Biochemist: Which surface of the target does this binder cover? The target is a Potamoivirus chaperonin, or possibly one domain of it, and the binder is a 94-residue minibinder.

Target sequence: MLTEQSVIDQITVLEDGQIQVRRANKVLRDGVVIAKEYHRHVVFPGADLSKEDARVQLVGQVLHTPEVVAVYEVAMAPVEKTK

Starting binder: GPKANFEFFLKNLEAFKILYEGAGDGISKKEKKEIKAALEALIKRLEEILEALKESGKFPKEVKKAEEILKELKKLRKEGVTAETMIEVIKEFV

Structural biologist: Two binder helices cover the target's strands around L14, Q20, H39 and R40, its helix around A75 and M76, and the tail that follows. Every structure and effect here is a computational prediction, unconfirmed by experiment.

Biochemist: Binder E48, in helix 2, rests against target V79 and hydrogen-bonds to its backbone. Rate E48T as positive, negative, or null for predicted affinity.

Structural biologist: Negative, most likely. The mutant has no reliable placement on the target, perhaps because threonine is too short to reach that backbone. The starting design remains the current lead.

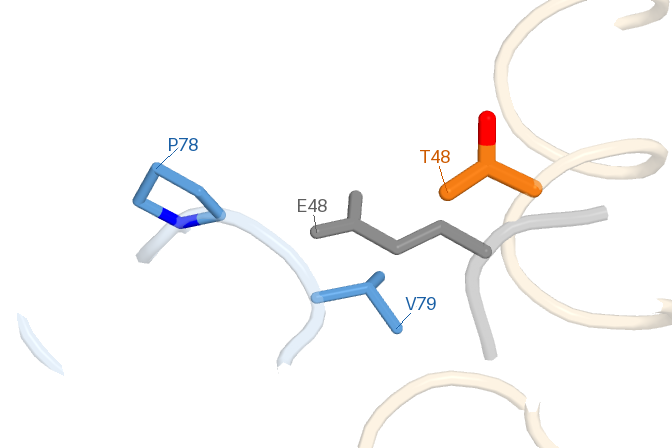
E48T beside target P78 and V79, with the old side chain gray, the new one orange and target residues blue. In every panel, a dashed line is a polar contact in that particular model; the description keeps to bonds found in a majority of the models.

Biochemist: Binder G22 sits in a loop with no steady target contact. With G22D, is predicted binding tightened or loosened?

Structural biologist: Tightened, by the look of it. The aspartate forms salt bridges with target R22 and R40, so its negative charge probably suits this basic patch. G22D is carried forward.

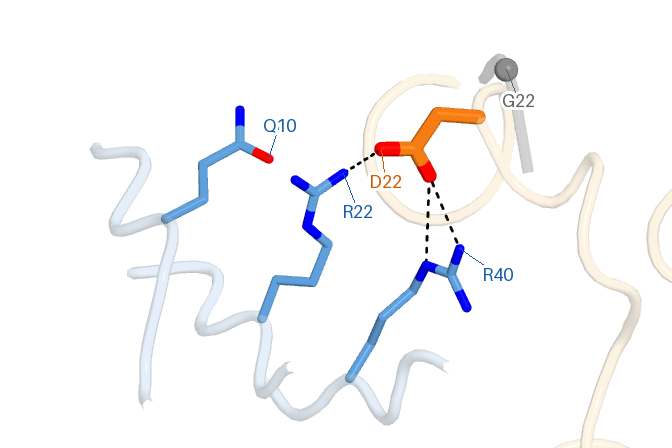
G22D with target Q10, R22 and R40.

Biochemist: In binder helix 1, F8 nestles against target D16, Y72, A75 and M76, and I18 against L14. Would you expect F8R/I18M to loosen the hold?

Structural biologist: Yes, it is predicted to loosen greatly, with no dependable bound arrangement. Arginine may suit the largely nonpolar site poorly, though the methionine could contribute.

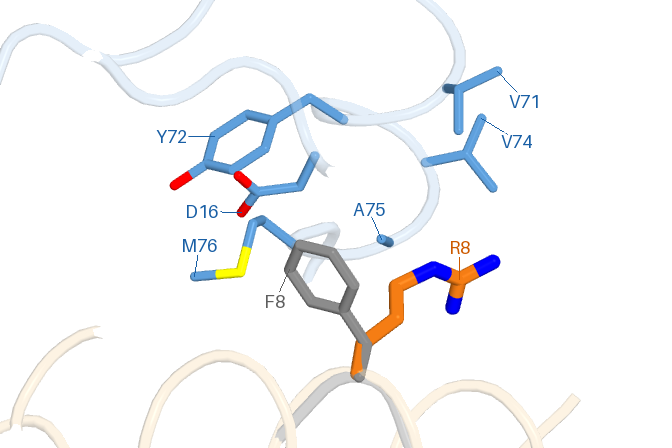
F8R overlaid on the lead's pose, near target D16, Y72, A75 and M76.

Biochemist: Binder R45, in helix 2, hydrogen-bonds to the backbone of target A75 and A77 and leans on M76. How does R45G rate for predicted affinity?

Structural biologist: Strongly negative, most likely, and the docking becomes uncertain. Glycine has no side chain to reach those carbonyls at the end of the target helix, and it may also destabilize the binder's own helix.

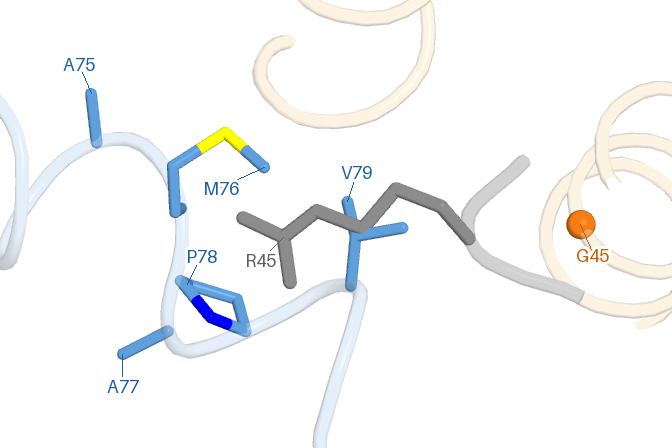
R45G with target A75, M76 and A77.

Biochemist: Binder N5, in helix 1, grazes target V74, A75 and V79, while D22 pairs with target R22 and R40. Does N5D/D22E tighten or loosen modelled binding?

Structural biologist: It appears to loosen it sharply, leaving no trustworthy pose. Glutamate might overshoot the arginines, or aspartate at position 5 might repel nearby carbonyls; the effects cannot be separated.

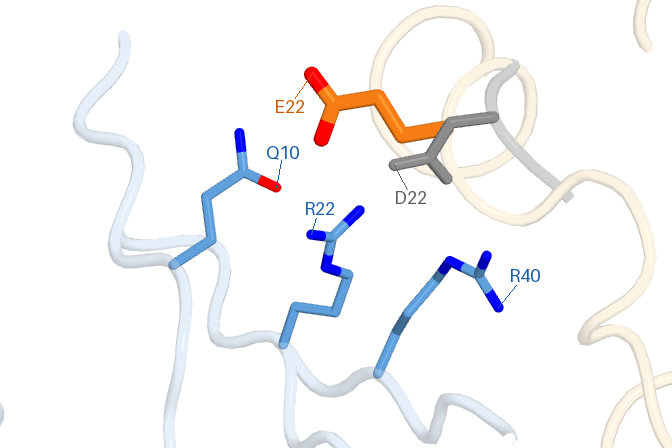
D22E overlaid on the lead's pose, near target Q10, R22 and R40.

Biochemist: Binder E31, in helix 2, touches target H39 and bonds to both the backbone and charged side chain of R40. Binder R45 holds the backbone of target A75 and A77. Would you expect E31D/R45E to loosen the grip?

Structural biologist: Yes, the predicted loss is large, and no clear pose emerges. Glutamate cannot donate arginine's hydrogen bonds, and the shorter aspartate may miss R40. Either could be responsible.

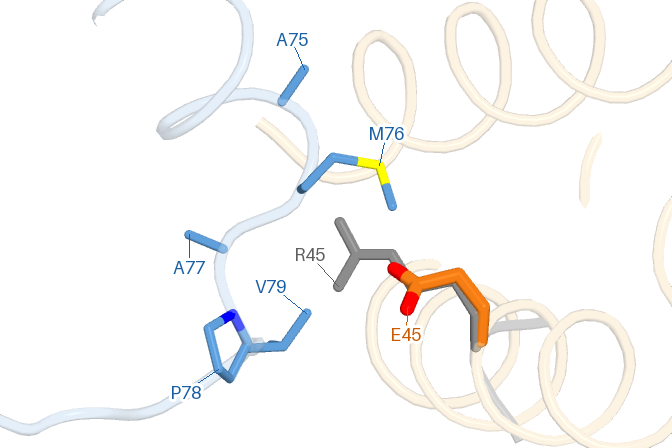
R45E overlaid on the lead's pose, near target A75, M76 and A77.

Biochemist: Binder L19, in helix 1, lies against target Q20, R40 and V42, with a backbone hydrogen bond to R40. Binder N5 skims target V74, A75 and V79. Rate N5G/L19Y for predicted affinity.

Structural biologist: Very negative, most likely. The binder finds no convincing position. Tyrosine may be too bulky for the leucine's niche, and glycine may fray the helix.

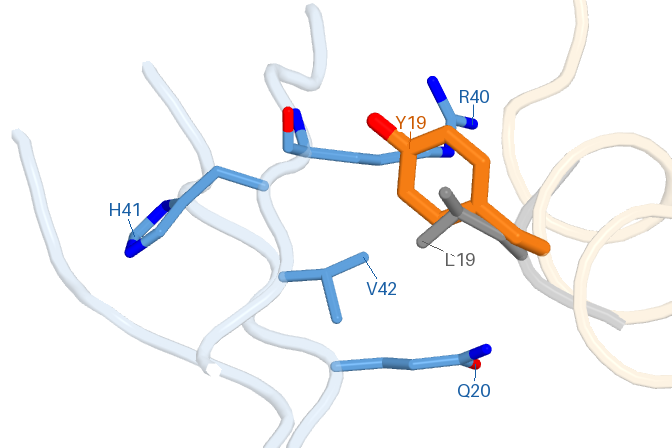
L19Y overlaid on the lead's pose, near target Q20, R40 and V42.

Biochemist: L19E/S28P changes that same leucine and a binder loop serine that brushes target H39. Is predicted binding tightened or loosened?

Structural biologist: Much loosened, by the look of it, with no reliable pose. Even beside target R40, a negative charge may be a poor trade for nonpolar packing, although proline could also distort the loop.

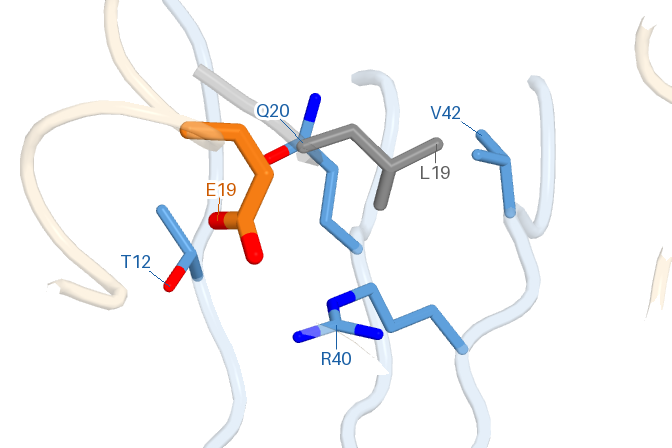
L19E overlaid on the lead's pose, near target Q20, R40 and V42.

Biochemist: In the current lead, binder E48 contacts target P78 and V79 and bonds to the V79 backbone. Would you expect E48R to loosen the hold?

Structural biologist: Yes, it loosens in the prediction. Arginine still lies against V79, but the hydrogen bond and P78 contact disappear. Together with the threonine result, this suggests that both glutamate's reach and its carboxylate matter.

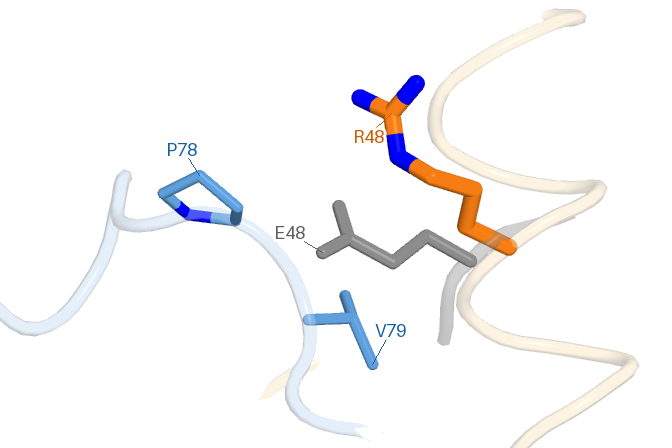
E48R with target P78 and V79.

Biochemist: In binder helix 1, N5 only grazes the target and E7 makes no steady contact. Is N5H/E7D positive, negative, or null for predicted affinity?

Structural biologist: Positive, most likely. H5 hydrogen-bonds to the backbone of target A75 and settles against A75 and V79, while D7 has no lasting partner. The ring plausibly fills this spot better, though neither edit is tested alone. Both join the current lead.

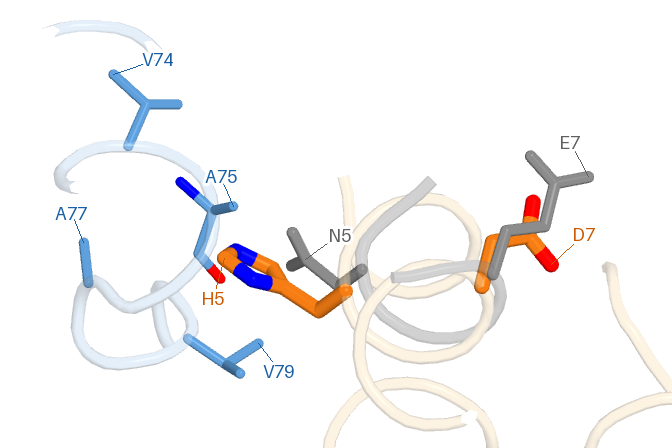
N5H/E7D with target V74, A75, A77 and V79.

Biochemist: Binder Y20, in helix 1, leans on target R40. With Y20F, is modelled binding tightened or loosened?

Structural biologist: Loosened, it seems. Phenylalanine still leans on R40, so the contacts do not explain why losing the hydroxyl hurts. Tyrosine stays.

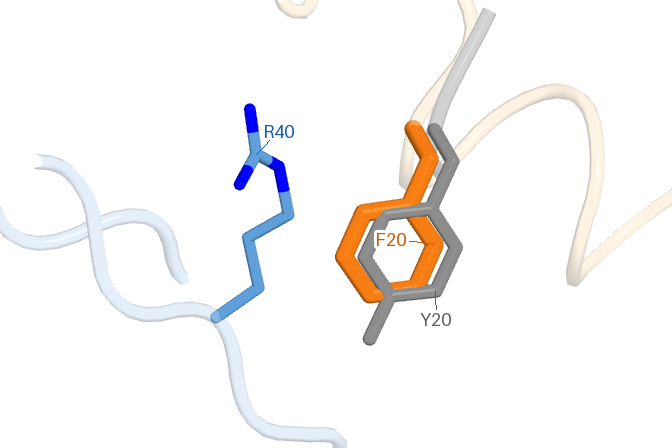
Y20F with target R40.

Biochemist: Binder D22 pairs with target R22 and R40, and binder E34, in helix 2, touches and hydrogen-bonds to target H39. Would you expect D22H/E34Q to loosen the hold?

Structural biologist: Yes, it is predicted to loosen. H22 merely brushes target R22, and Q34 only skims H39 and R40. Removing both negative charges probably weakens attraction to this basic patch, with each edit's share unknown.

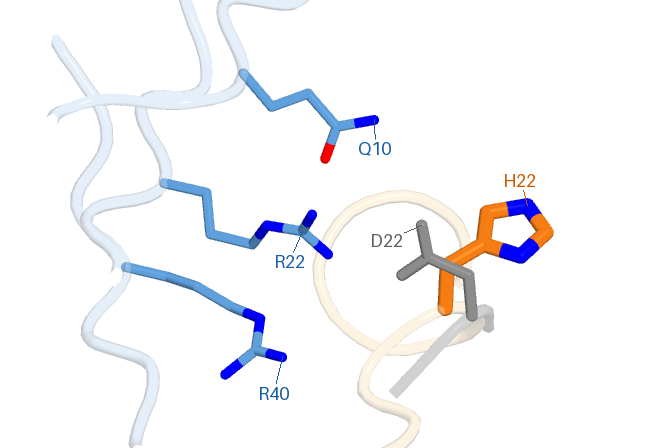
D22H with target Q10, R22 and R40.

Biochemist: Binder K30, in helix 2, rests on target H39. Rate K30E for predicted affinity.

Structural biologist: Null, most likely. Glutamate rests on H39 too, suggesting that this contact depends little on charge. The current lead keeps its lysine.

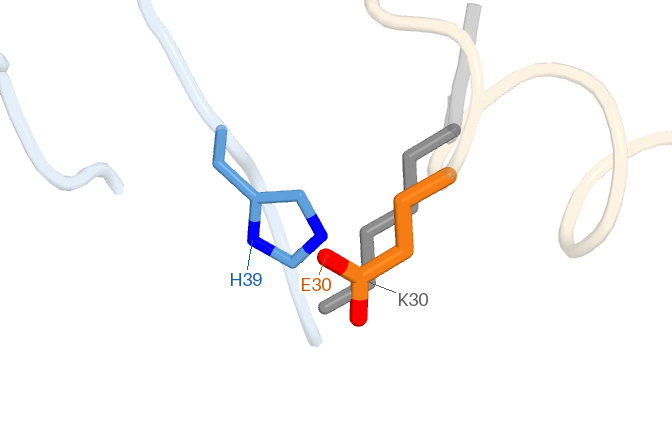
K30E with target H39.

Biochemist: Binder H5 engages target A75 and V79, and A15, also in helix 1, makes a backbone hydrogen bond to target Q20. With H5A/A15L, is predicted binding tightened or loosened?

Structural biologist: Greatly loosened, by the look of it, and the placement becomes unreliable. Alanine cannot supply histidine's contacts, while leucine may crowd a spot where the helix approaches the target closely.

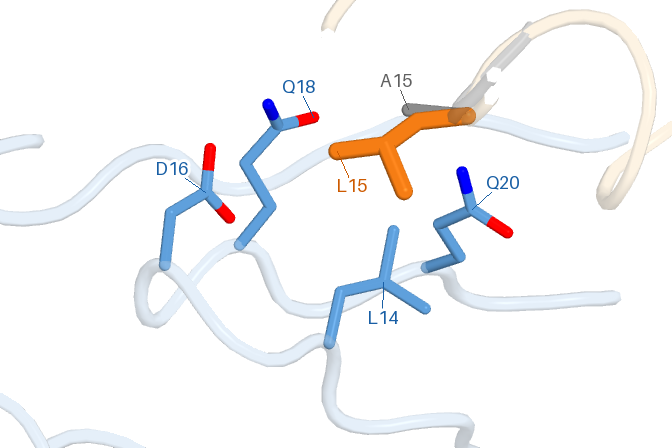
A15L with target L14, D16, Q18 and Q20.

Biochemist: Binder L19 sits against target Q20, R40 and V42, and binder R45 against A75, M76 and A77. Would you expect L19I/R45K to loosen the hold?

Structural biologist: Yes, severely in the prediction, with no credible pose. Both edits preserve chemical class, so shape may matter at one or both sites: isoleucine branches nearer the backbone, and lysine lacks arginine's broad array of hydrogen-bond donors.

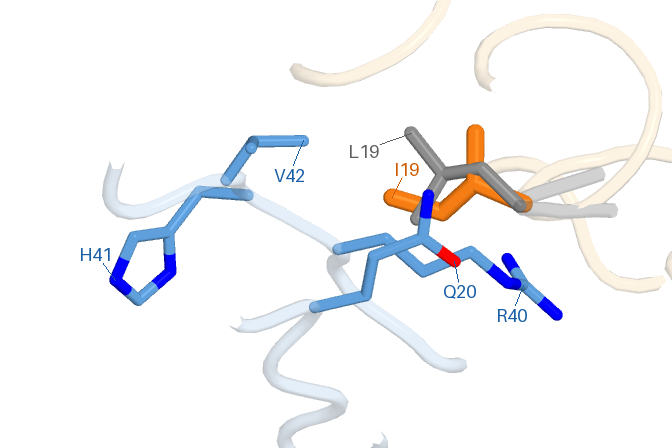
L19I with target Q20, R40 and V42.

Biochemist: In binder helix 2, E34 touches and hydrogen-bonds to target H39, and E55 just reaches target T82. How does E34D/E55V rate for predicted affinity?

Structural biologist: Positive, most likely. D34 keeps the hydrogen bond without the packing, V55 brushes target T82 and K83, and binder E48 loses its contact with target P78. These changes do not clearly account for the gain. Both edits are carried forward.

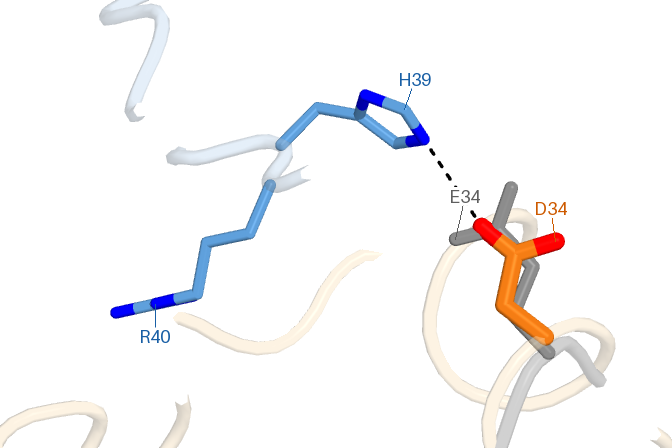
E34D with target H39 and R40.

Biochemist: Binder F8 lies among target D16, Y72, A75 and M76, and binder I18 covers target L14. Does F8L/I18N tighten or loosen modelled binding?

Structural biologist: It appears to loosen it drastically, and no dependable complex emerges. Leucine may underfill the ring's site, and polar asparagine is probably a poor partner for L14. Again these positions change together, so neither takes sole blame.

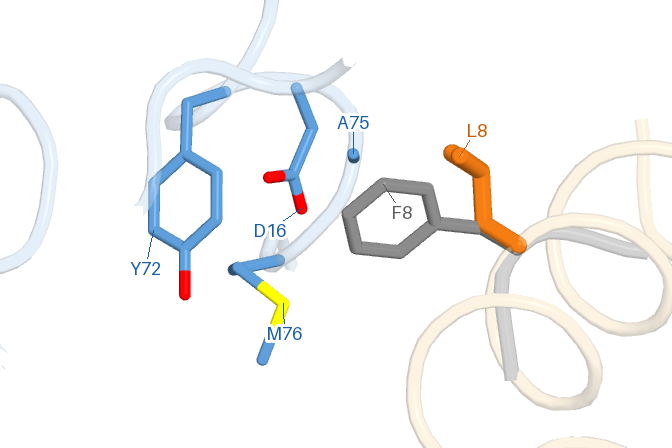
F8L with target D16, Y72, A75 and M76.

Biochemist: Binder N12, in helix 1, lightly touches target D16 and M76, and binder K30 rests on target H39. Would you expect N12Q/K30E to loosen the hold?

Structural biologist: No, it is predicted to tighten it. Q12 grazes target D16, Q18 and F44, while E30 stays on H39. K30E alone is neutral in an earlier lead, which hints at glutamine's longer reach, but such faint contacts explain little. Both edits are kept.

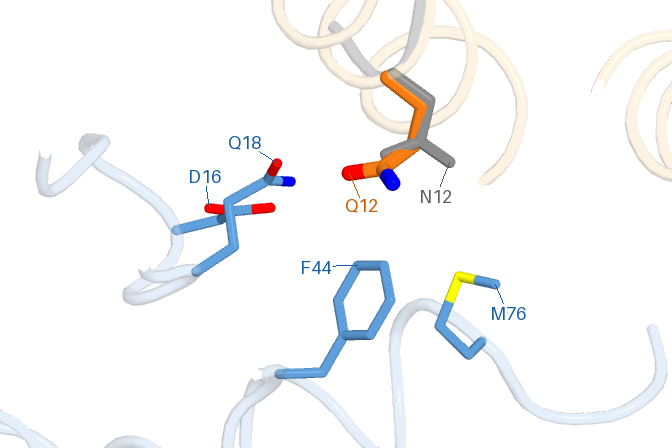
N12Q with target D16, Q18, F44 and M76.

Biochemist: Which design comes out best overall?

Structural biologist: The one carrying N5H/E7D/N12Q/G22D/K30E/E34D/E55V. It is predicted to bind far better than the start, with a confidently modelled interface.

Final binder: GPKAHFDFFLKQLEAFKILYEDAGDGISKEEKKDIKAALEALIKRLEEILEALKVSGKFPKEVKKAEEILKELKKLRKEGVTAETMIEVIKEFV

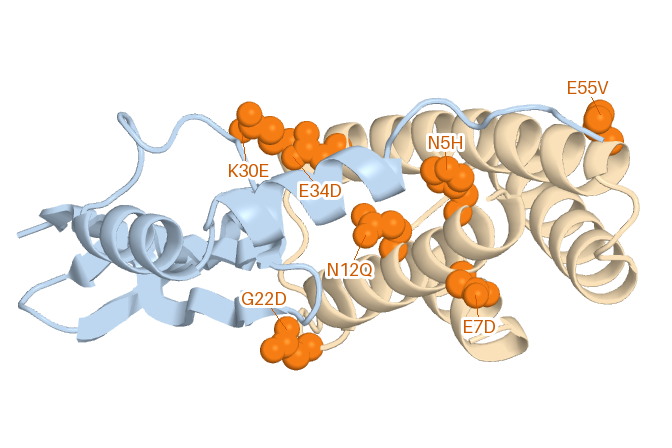
The whole final complex, with the target pale blue, the binder pale orange and side chains that differ from the start as orange spheres.

Biochemist: So what does this target want from a binder?

Structural biologist: Along the target's helix and tail, the predictions favor an aromatic F8 and side chains that hydrogen-bond to target backbone: H5 to A75, R45 to A75 and A77, and E48 to V79. In the final complex, binder E51, A52 and V55 extend the packing along the tail.

Over the strands, they favor a small A15, nonpolar I18 and L19, and tyrosine at binder position 20, with K11 pairing with target E15 in a nearby loop. Acidic binder residues suit the area around target R22, H39 and R40. E31 holds R40, and D22 and D34 arrive in improved mutants, although their bonds are not among the final model's steady contacts. Position 30 accepts either charge.

The predictions disfavor stripping the side chain from binder R45, putting threonine or arginine at 48, and removing the Y20 hydroxyl. They also argue against replacing F8, I18 or L19, enlarging A15, or altering D22 or E31, though that evidence comes only from paired edits.